Nanobody substitutions against a bacterial DUF1579 protein

The target is a bacterial DUF1579 domain-containing protein.

Target sequence: MRHSFHILLAASLLAATVSLSAQVGKRTPEQIRASWDAHHADFDYLLGDWEFTAINQQYGKFRGYWSAVRLGDGGEILDEYRVVGDKDETYYVTRTLRAYNAVRDQWELVSTEQGGGLQNAGTAHRDGTEMRIEQTFGSATPTPSIWRIRYYNIQPDRFSWTADRSTDGGKTWVTNFQQIETRRIGPPRSLDPLTHPKKPATTSP

Starting nanobody, numbered sequentially along the chain: QVQLVESGGGLVQPGRSLRLSCAASGYITRFSAMAWYRQAPGKQRELVASIRPFQPNYYADSVKGRFTISRDNGKNTVYLQMNSLKPEDTAVYYCNVKYRNYWGQGTQVTVSS

Modelled complex:
């Protein structure tokens, strides 16, 4: 019992640190830096280029490409998820900005849809070897849905993705509404800062 | 380079049913967001129903429970099943690619005794 209590105390200290960092505006600069150092890399396995196959209970099987890059000097990740047809023509595309909020000790996500603007928003956290996301789709529409997403079986060259979906504010759920399997087709990369000033060069031809 | 062709309109008595079709070509896929609008004489065009990938369908309050929007996953065709039709449903019905200003020519639905 005492040894279990010491283990629980260590876990409670870690949990208390996370809980304290979730309180708005109360963290010290040291706590914020520690949070950043612990978590800024939680999504690094997503960096690079992937092909995927998916099964959706409404839309059946489909495939596409998924790419993620680290934004220069910022630590944010920008990704593009693109469903394609048989000739790799684009059927559907979303783009997601993923940013770690060290003041709140959480990842924050916002996604766009072609022509629909900012349609999706959510939060994420690392749970052991997995990432867990709760994301609302269609939040500016009369028919929003909540997705609980899990990234799992994470390896250097593959990962799995699954989502449960609720259309009634979390009262009932369709389990594994969509499932995705990936394979890496390109290495991780970072962008240089887009705003990096340079001295004017001699005019190129 | 997107073409939308509505069909299935007509003259029917109150309480009857019609099924509208919207055949799509060009850059339209089973993952495109589609909608049905209607416009009665002298009124503004109103949204009737819409279908978005991965999201619940939307219905205007005036048609909930009577109309059903659906899609043929094997073809680029969107349907509007209209049951229990009322004279107030009389309008030209248009299909539309949401978020991209593409419209069909419309199909007339007239509900009268």
């Amino acid at each position: 019992m005492r040894h279990s209590f010491h283990i629980l105390l260590a876990a409670s200290l870690l949990a208390a640190t996370v809980s304290l960092s979730a309180q708005v505006g109360k963290r010290t600069p040291e706590q914020i830096r520690a949070s950043w150092d612990a978590h800024h890399a939680d999504f690094d396995y997503l960096l690079g280029d992937w092909e995927f196959t998916a099964i959706n209970q409404q839309y059946g099987k489909f495939r596409g490409y998924w790419s993620a890059v680290r934004l220069g000097d910022g630590g944010e990740i920008l990704d593009e998820y693109r469903v394609v047809g048989d000739k790799d023509e684009t059927y559907y595309v979303t783009r997601t900005l993923r940013a770690y909020n060290a003041v709140r000790d959480q990842w924050e996500l916002v996604s766009t849809e072609q022509g629909g603007g900012l349609q999706n928003a959510g939060t994420a956290h690392r749970d052991g070897t997995e990432m867990r996301i709760e994301q609302t789709f269609g939040s500016a529409t009369p028919t929003p849905s909540i997705w609980r997403i899990r990234y799992y079986n994470i390896q250097p060259d593959r990962f799995s993705w699954t989502a449960d979906r609720s259309t009634d504010g979390g009262k009932t759920w369709v389990t594994n509404f969509q499932q995705i399997e990936t394979r890496r087709i390109g290495p991780p990369r970072s962008l240089d800062p887009l705003t990096h000033p340079k001295k004017p060069a001699t005019t190129s031809p | 380079q997107v073409q939308l062709v509505e069909s299935g309109g007509g003259l029917v008595q109150p309480g009857r049913s019609l099924r509208l079709s919207c055949a799509a070509s060009g850059y339209i896929t089973r993952f495109s967001a589609m909608a049905w609008y209607r416009q009665a004489p002298g009124k503004q065009r109103e949204l009737v129903a819409s279908i978005r990938p991965f999201q619940p369908n939307y219905y205007a309050d005036s048609v909930k429970g009577r109309f059903t929007i659906s899609r043929d996953n094997g073809k680029n065709t969107v349907y509007l099943q209209m049951n229990s039709l009322k004279p107030e449903d009389t309008a030209v019905y248009y299909c539309n690619v949401k978020y991209r200003n593409y419209w069909g020519q419309g199909t007339q639905v007239t509900v009268s005794s």

All structures and binding outcomes here come from scoring predicted interfaces, not from measurement.

The first candidate, R30M+P53Y, is predicted to weaken binding relative to its parent, the starting design. Binder Arg30 originally hydrogen-bonds to the backbone of target Tyr59 and Lys61, while binder Pro53 rests against target Tyr92. Methionine cannot replace those bonds and tyrosine is much bulkier than proline, but no reliable pose emerges to show which matters.

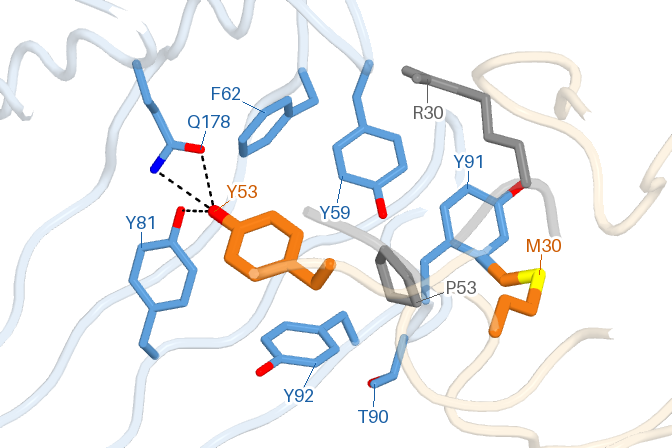
R30M+P53Y, with old side chains in gray, new ones in orange, and target residues including Tyr59 and Tyr92 in blue. Only one of the repeated predictions is pictured each time, with dashes for its possible hydrogen bonds; the text counts only contacts that most of the models share.

With F54W+Y58M, predicted affinity falls. In the parent, binder Phe54 sits among target Asn56, Tyr59, Phe62, Tyr92 and Trp147, and binder Tyr58 meets target Pro142. Tryptophan may fit this aromatic patch poorly, though the new contacts are uncertain.

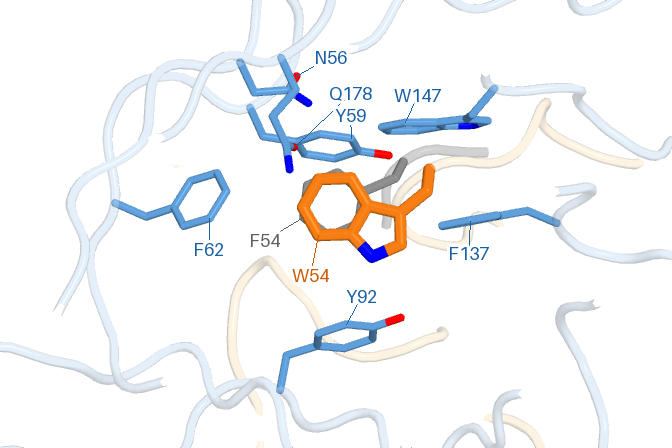
F54W beside target Tyr59, Phe62, Tyr92 and Trp147.

F54W+Y99F is predicted to destabilize the complex. It also removes the hydroxyl from binder Tyr99, which lies against target Gly115 and Gly116, and gives no dependable pose. Suspicion falls on the repeated tryptophan, although it is not tested alone.

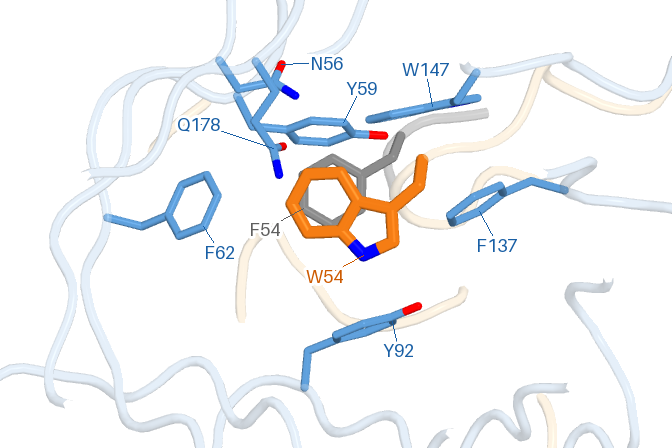
F54W with target Asn56, Tyr59, Phe62 and Tyr92.

T29L+Q55W is predicted to be severely damaging. Binder Thr29 touches target Tyr91 in the parent, and binder Gln55 contacts target Phe137 and hydrogen-bonds to Ser145. Larger hydrophobic groups may suit these positions poorly, but the candidate cannot be placed with confidence.

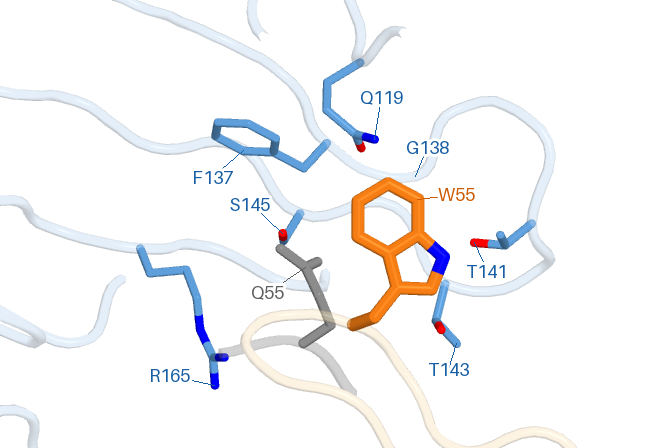
Q55W near target Phe137, Thr143 and Ser145.

T29N+R52Q is predicted to strengthen binding and becomes the parent. Binder Asn29 adds a hydrogen bond to target Tyr91. Binder Gln52 lies against target Tyr92 and Glu113, giving up arginine's salt bridge to Glu113 and a backbone bond to Tyr59.

The pose also shifts. Binder Ala33 pairs backbones with target Tyr91, binder Arg30 leans on target Tyr59, and binder Gln55 bonds to target Tyr92, while bonds to target Lys61, Ser145 and Arg165 disappear. A better fit around Tyr91 and Tyr92 may outweigh those losses, though neither substitution can be credited alone.

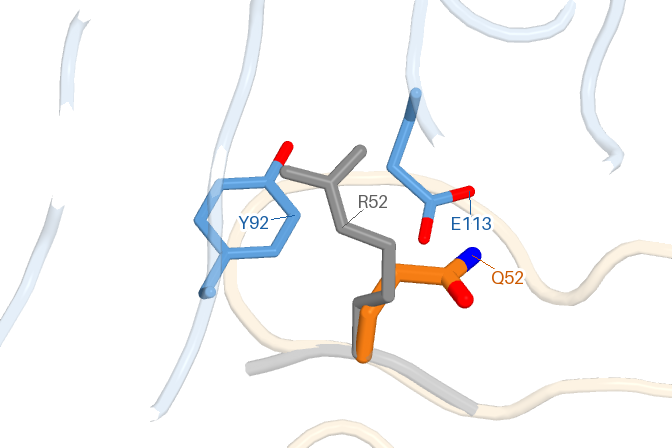
R52Q with target Tyr92 and Glu113, the old binder overlaid on the new pose.

For Y27Q+P53L, predicted affinity falls sharply. The parent sets binder Tyr27 against target Tyr91 and binder Pro53 against target Tyr59 and Tyr92. Losing an aromatic contact or proline's restraint on CDR2 could be responsible, but there is no trustworthy pose to check.

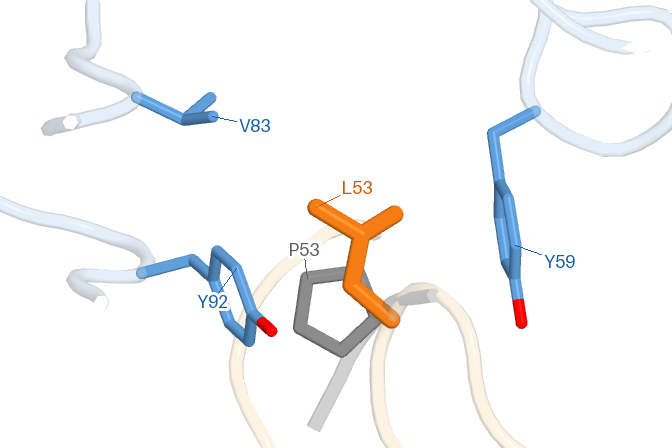
P53L beside target Tyr59, Val83 and Tyr92.

N29I+F31L is far inferior by the score. Binder Ile29 loses asparagine's hydrogen bond and packing with target Tyr91, and binder Arg30 no longer rests on target Tyr59. Binder Leu31 keeps phenylalanine's contacts with target Tyr59, Phe62, Val83 and Tyr91, so position 29 seems the likelier cause.

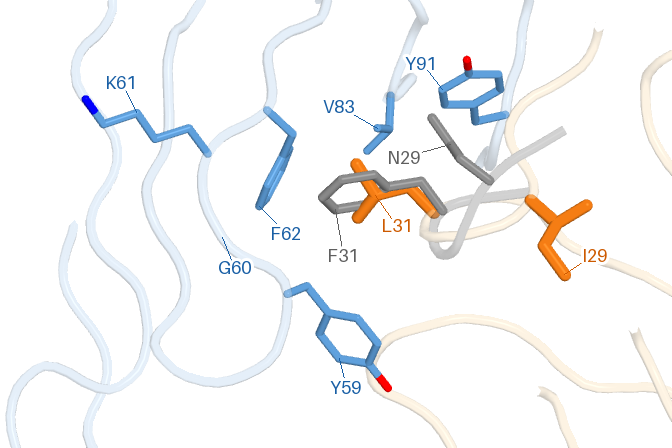
N29I+F31L with target Tyr59, Phe62, Val83 and Tyr91.

P56F+Y99T is predicted to destabilize the complex greatly. In the parent, binder Pro56 touches target Phe137 and Gly138. Binder Tyr99 lies against target Thr90, Tyr92, Val93, Glu113 and Gln114, hydrogen-bonding to Glu113 and the backbone of Val93 and Gln114. Threonine is probably too short to span this site, although the pose is unresolved and Phe56 may contribute.

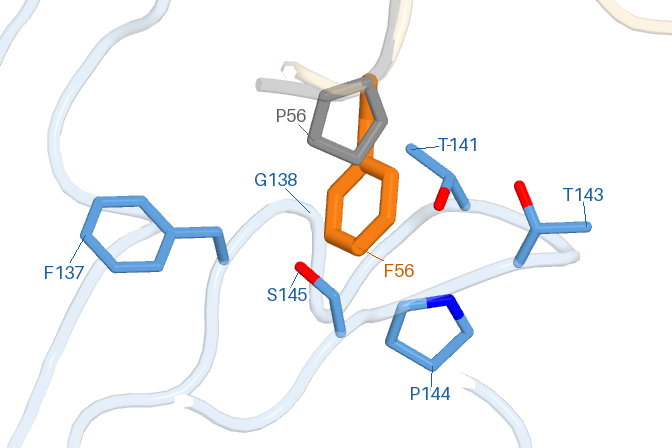
P56F overlaid on the parent's pose, near target Phe137, Gly138 and Thr141.

Y99L+R100V is predicted to weaken binding markedly. Leucine lacks the ring and hydroxyl of binder Tyr99, and valine lacks the reach and charge of binder Arg100, which lies along target Glu89 and Thr90. No convincing pose results, suggesting that hydrophobicity alone is insufficient in this part of CDR3.

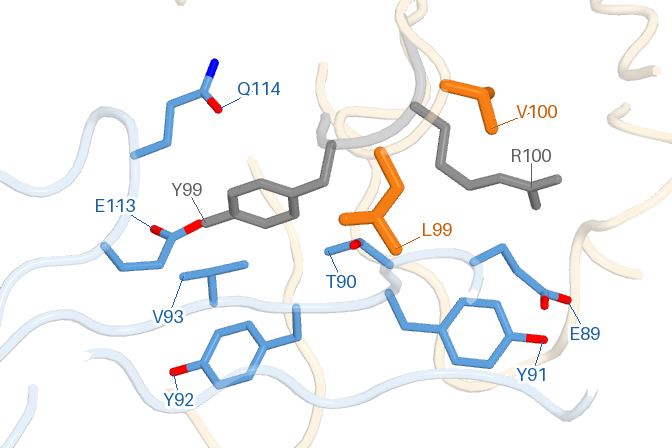
Y99L+R100V overlaid on the parent's pose, with target Glu89, Thr90, Val93 and Glu113.

With F54L+Y58L, predicted affinity drops steeply. Binder Leu54 still touches target Tyr59 and Tyr92 but loses Asn56, Phe62 and the backbone bond to Tyr59. Binder Leu58 only grazes the target loop where tyrosine covered Gly115 and Gly116. Hydrogen bonds from binder Asn29 and Gln55 also vanish, so one or both rings may help seat the wider interface.

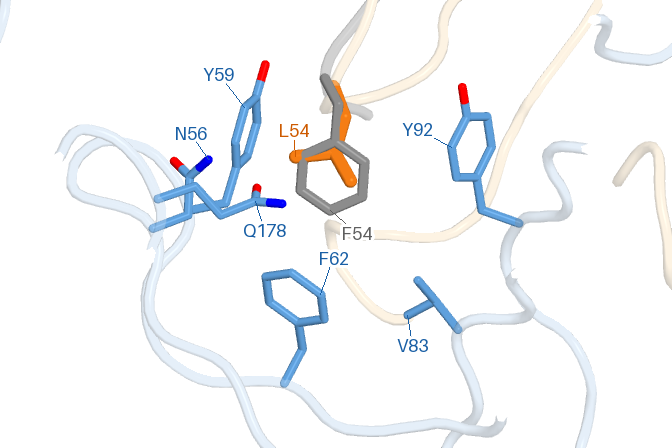
F54L among target Asn56, Tyr59, Phe62 and Tyr92.

F54Y+P56R is inferior by the score. In a shifted pose, binder Tyr54 leaves target Tyr59 and Phe62 and hydrogen-bonds to Tyr81 and Gln178. Binder Arg56 trades proline's contacts for target Pro142, Thr143 and Thr167. The new interactions apparently fail to offset the losses, which include the bonds from binder Asn29 and Ala33 to target Tyr91.

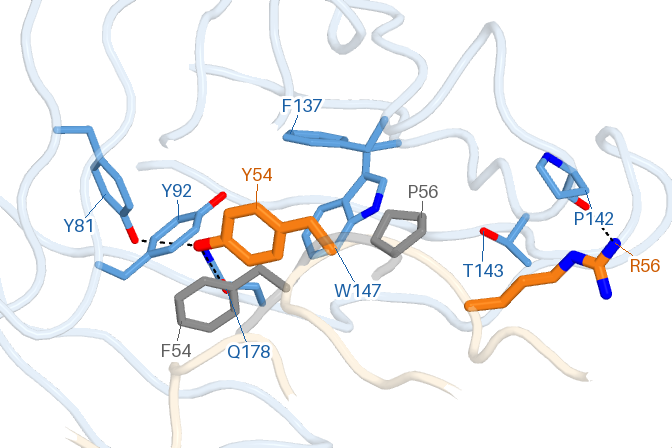
F54Y+P56R with target Tyr81, Pro142, Thr143 and Gln178.

With F31L+P56A, predicted affinity rises, and both substitutions pass into the parent. Binder Leu31 retains target Tyr59, Phe62 and Tyr91 but loses Val83, while binder Ala56 meets target Thr141 instead of Phe137 and Gly138. Binder Tyr58 gains a hydrogen bond to target Glu113, and binder Phe54 leaves target Asn56. Alanine may let CDR2 settle more favorably, though its effect is not isolated. Leucine's acceptance here also points to N29I as the earlier problem.

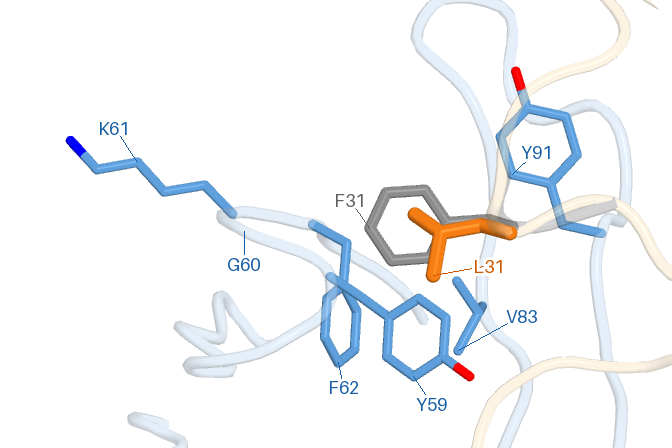
F31L beside target Tyr59, Phe62, Val83 and Tyr91.

Q52K+K98E is predicted to be highly damaging. In the parent, binder Lys98 forms a salt bridge with target Glu113 and bonds to the backbone of Gln114, so glutamate would plausibly be repelled. Without a reliable pose, harm from replacing binder Gln52 beside target Tyr92 and Glu113 remains possible too.

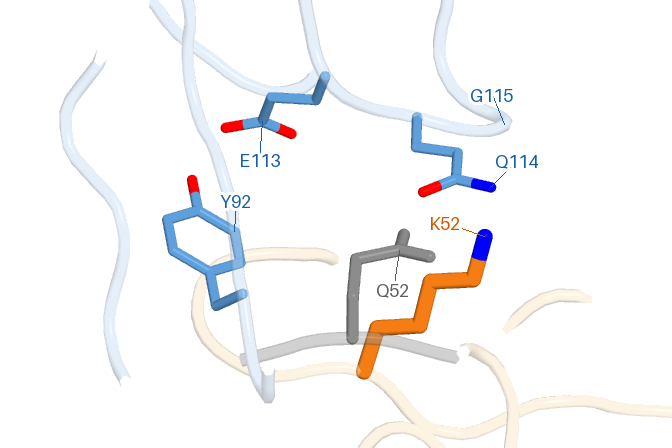
Q52K near target Tyr92, Glu113 and Gln114.

S32W+Y99K is predicted to weaken binding greatly. Binder Ser32 only brushes target Tyr91, which need not mean there is room for tryptophan. Lysine at binder position 99 could complement target Glu113 but probably cannot reproduce tyrosine's packing and hydrogen bonds. The candidate's placement is uncertain.

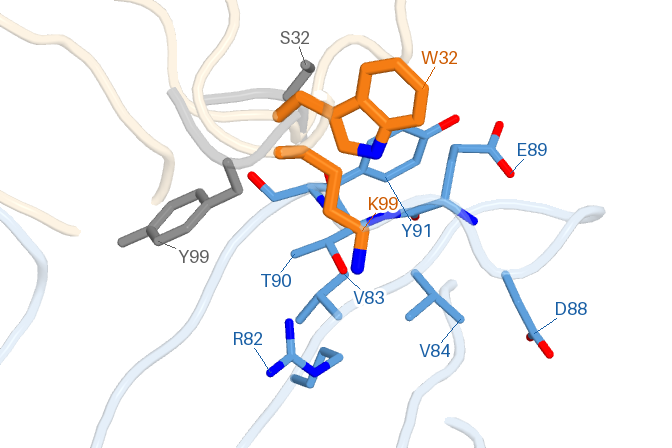
S32W+Y99K overlaid on the parent's pose, near target Val83, Glu89, Thr90 and Tyr91.

Y58R+R100K is predicted to destabilize the complex. Binder Arg58 replaces tyrosine's hydrogen bond to target Glu113 with a salt bridge, bonds to the Gln114 backbone and still covers Gly115 and Gly116. Binder Lys100 keeps target Glu89 but loses Thr90. These mixed changes do not clearly explain the result.

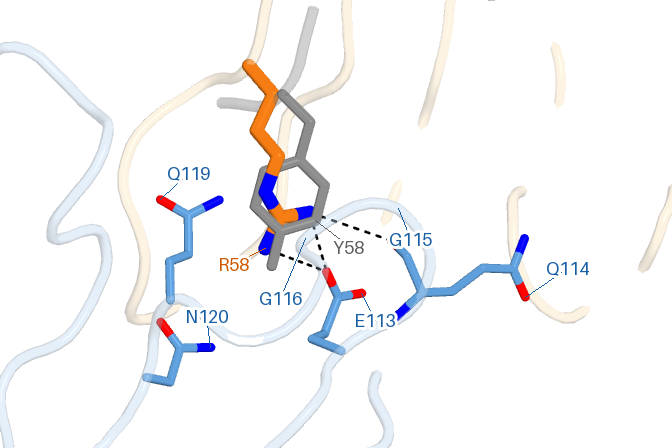
Y58R with target Glu113, Gln114, Gly115 and Gly116.

R30K+S32N is predicted to be tolerated, with essentially no change, and the parent is retained. Binder Lys30 still lies on target Tyr59 but moves its hydrogen bond from that residue's backbone to that of Gln58. Binder Asn32 makes fuller contact with target Tyr91 than serine does, without evident net benefit.

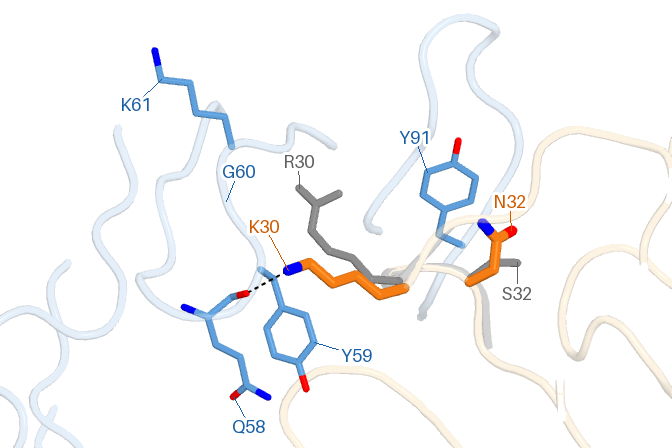
R30K+S32N near target Gln58, Tyr59 and Tyr91.

S32W+K98S is far inferior by the score. Serine removes the charge that binder Lys98 offers target Glu113, and binder Trp32 again brings bulk near target Tyr91. Either could be harmful, and no dependable pose separates them.

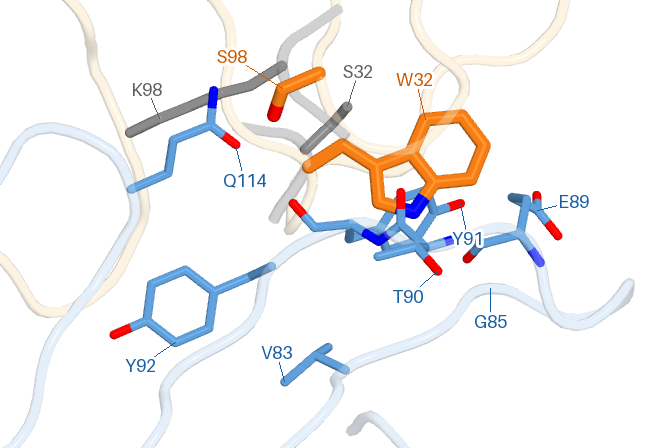
S32W+K98S overlaid on the parent's pose, with target Thr90, Tyr91 and Gln114.

The best design carries T29N+F31L+R52Q+P56A. It is predicted to bind far more strongly than the start, with moderate confidence in the modelled interface.

Final sequence: QVQLVESGGGLVQPGRSLRLSCAASGYINRLSAMAWYRQAPGKQRELVASIQPFQANYYADSVKGRFTISRDNGKNTVYLQMNSLKPEDTAVYYCNVKYRNYWGQGTQVTVSS

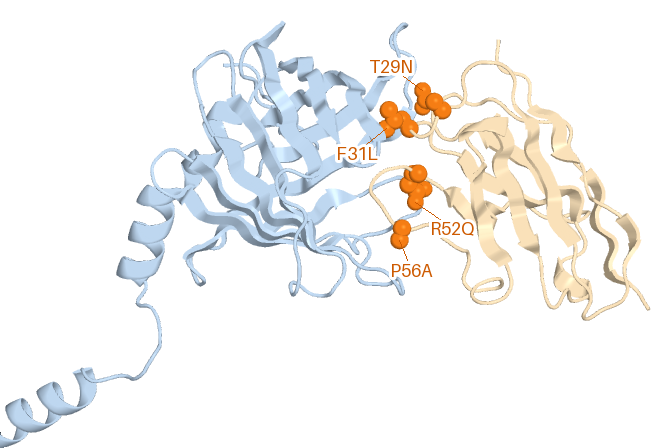
The final complex, with the target pale blue, the binder pale orange and side chains that differ from the start as orange spheres.

The predictions favor a binder that covers the target's aromatic Tyr59, Phe62, Tyr91 and Tyr92. In the binder, that means leucine or phenylalanine at 31, Pro53 and Phe54, with Asn29 and the Ala33 backbone against target Tyr91. Binder position 30 appears to accept arginine or lysine, and 32 a small polar residue. Gln52 and Ala56 are favored, each as part of a pair.

Around target Glu113 and Gln114, the models favor polar partners from the binder: a positive Lys98, and Tyr58 and Tyr99 combining ring packing with hydrogen bonds. Binder Gln55 bonds to target Tyr92 and Asn120, and binder Arg100 covers target Glu89 and Thr90.

On this evidence, all from paired substitutions, the predictions disfavor bulky replacements at binder positions 32, 53, 55 and 56, aliphatic groups at 29, loss of the positive charge at 98, and the tested replacements for Phe54, Tyr58 and Tyr99.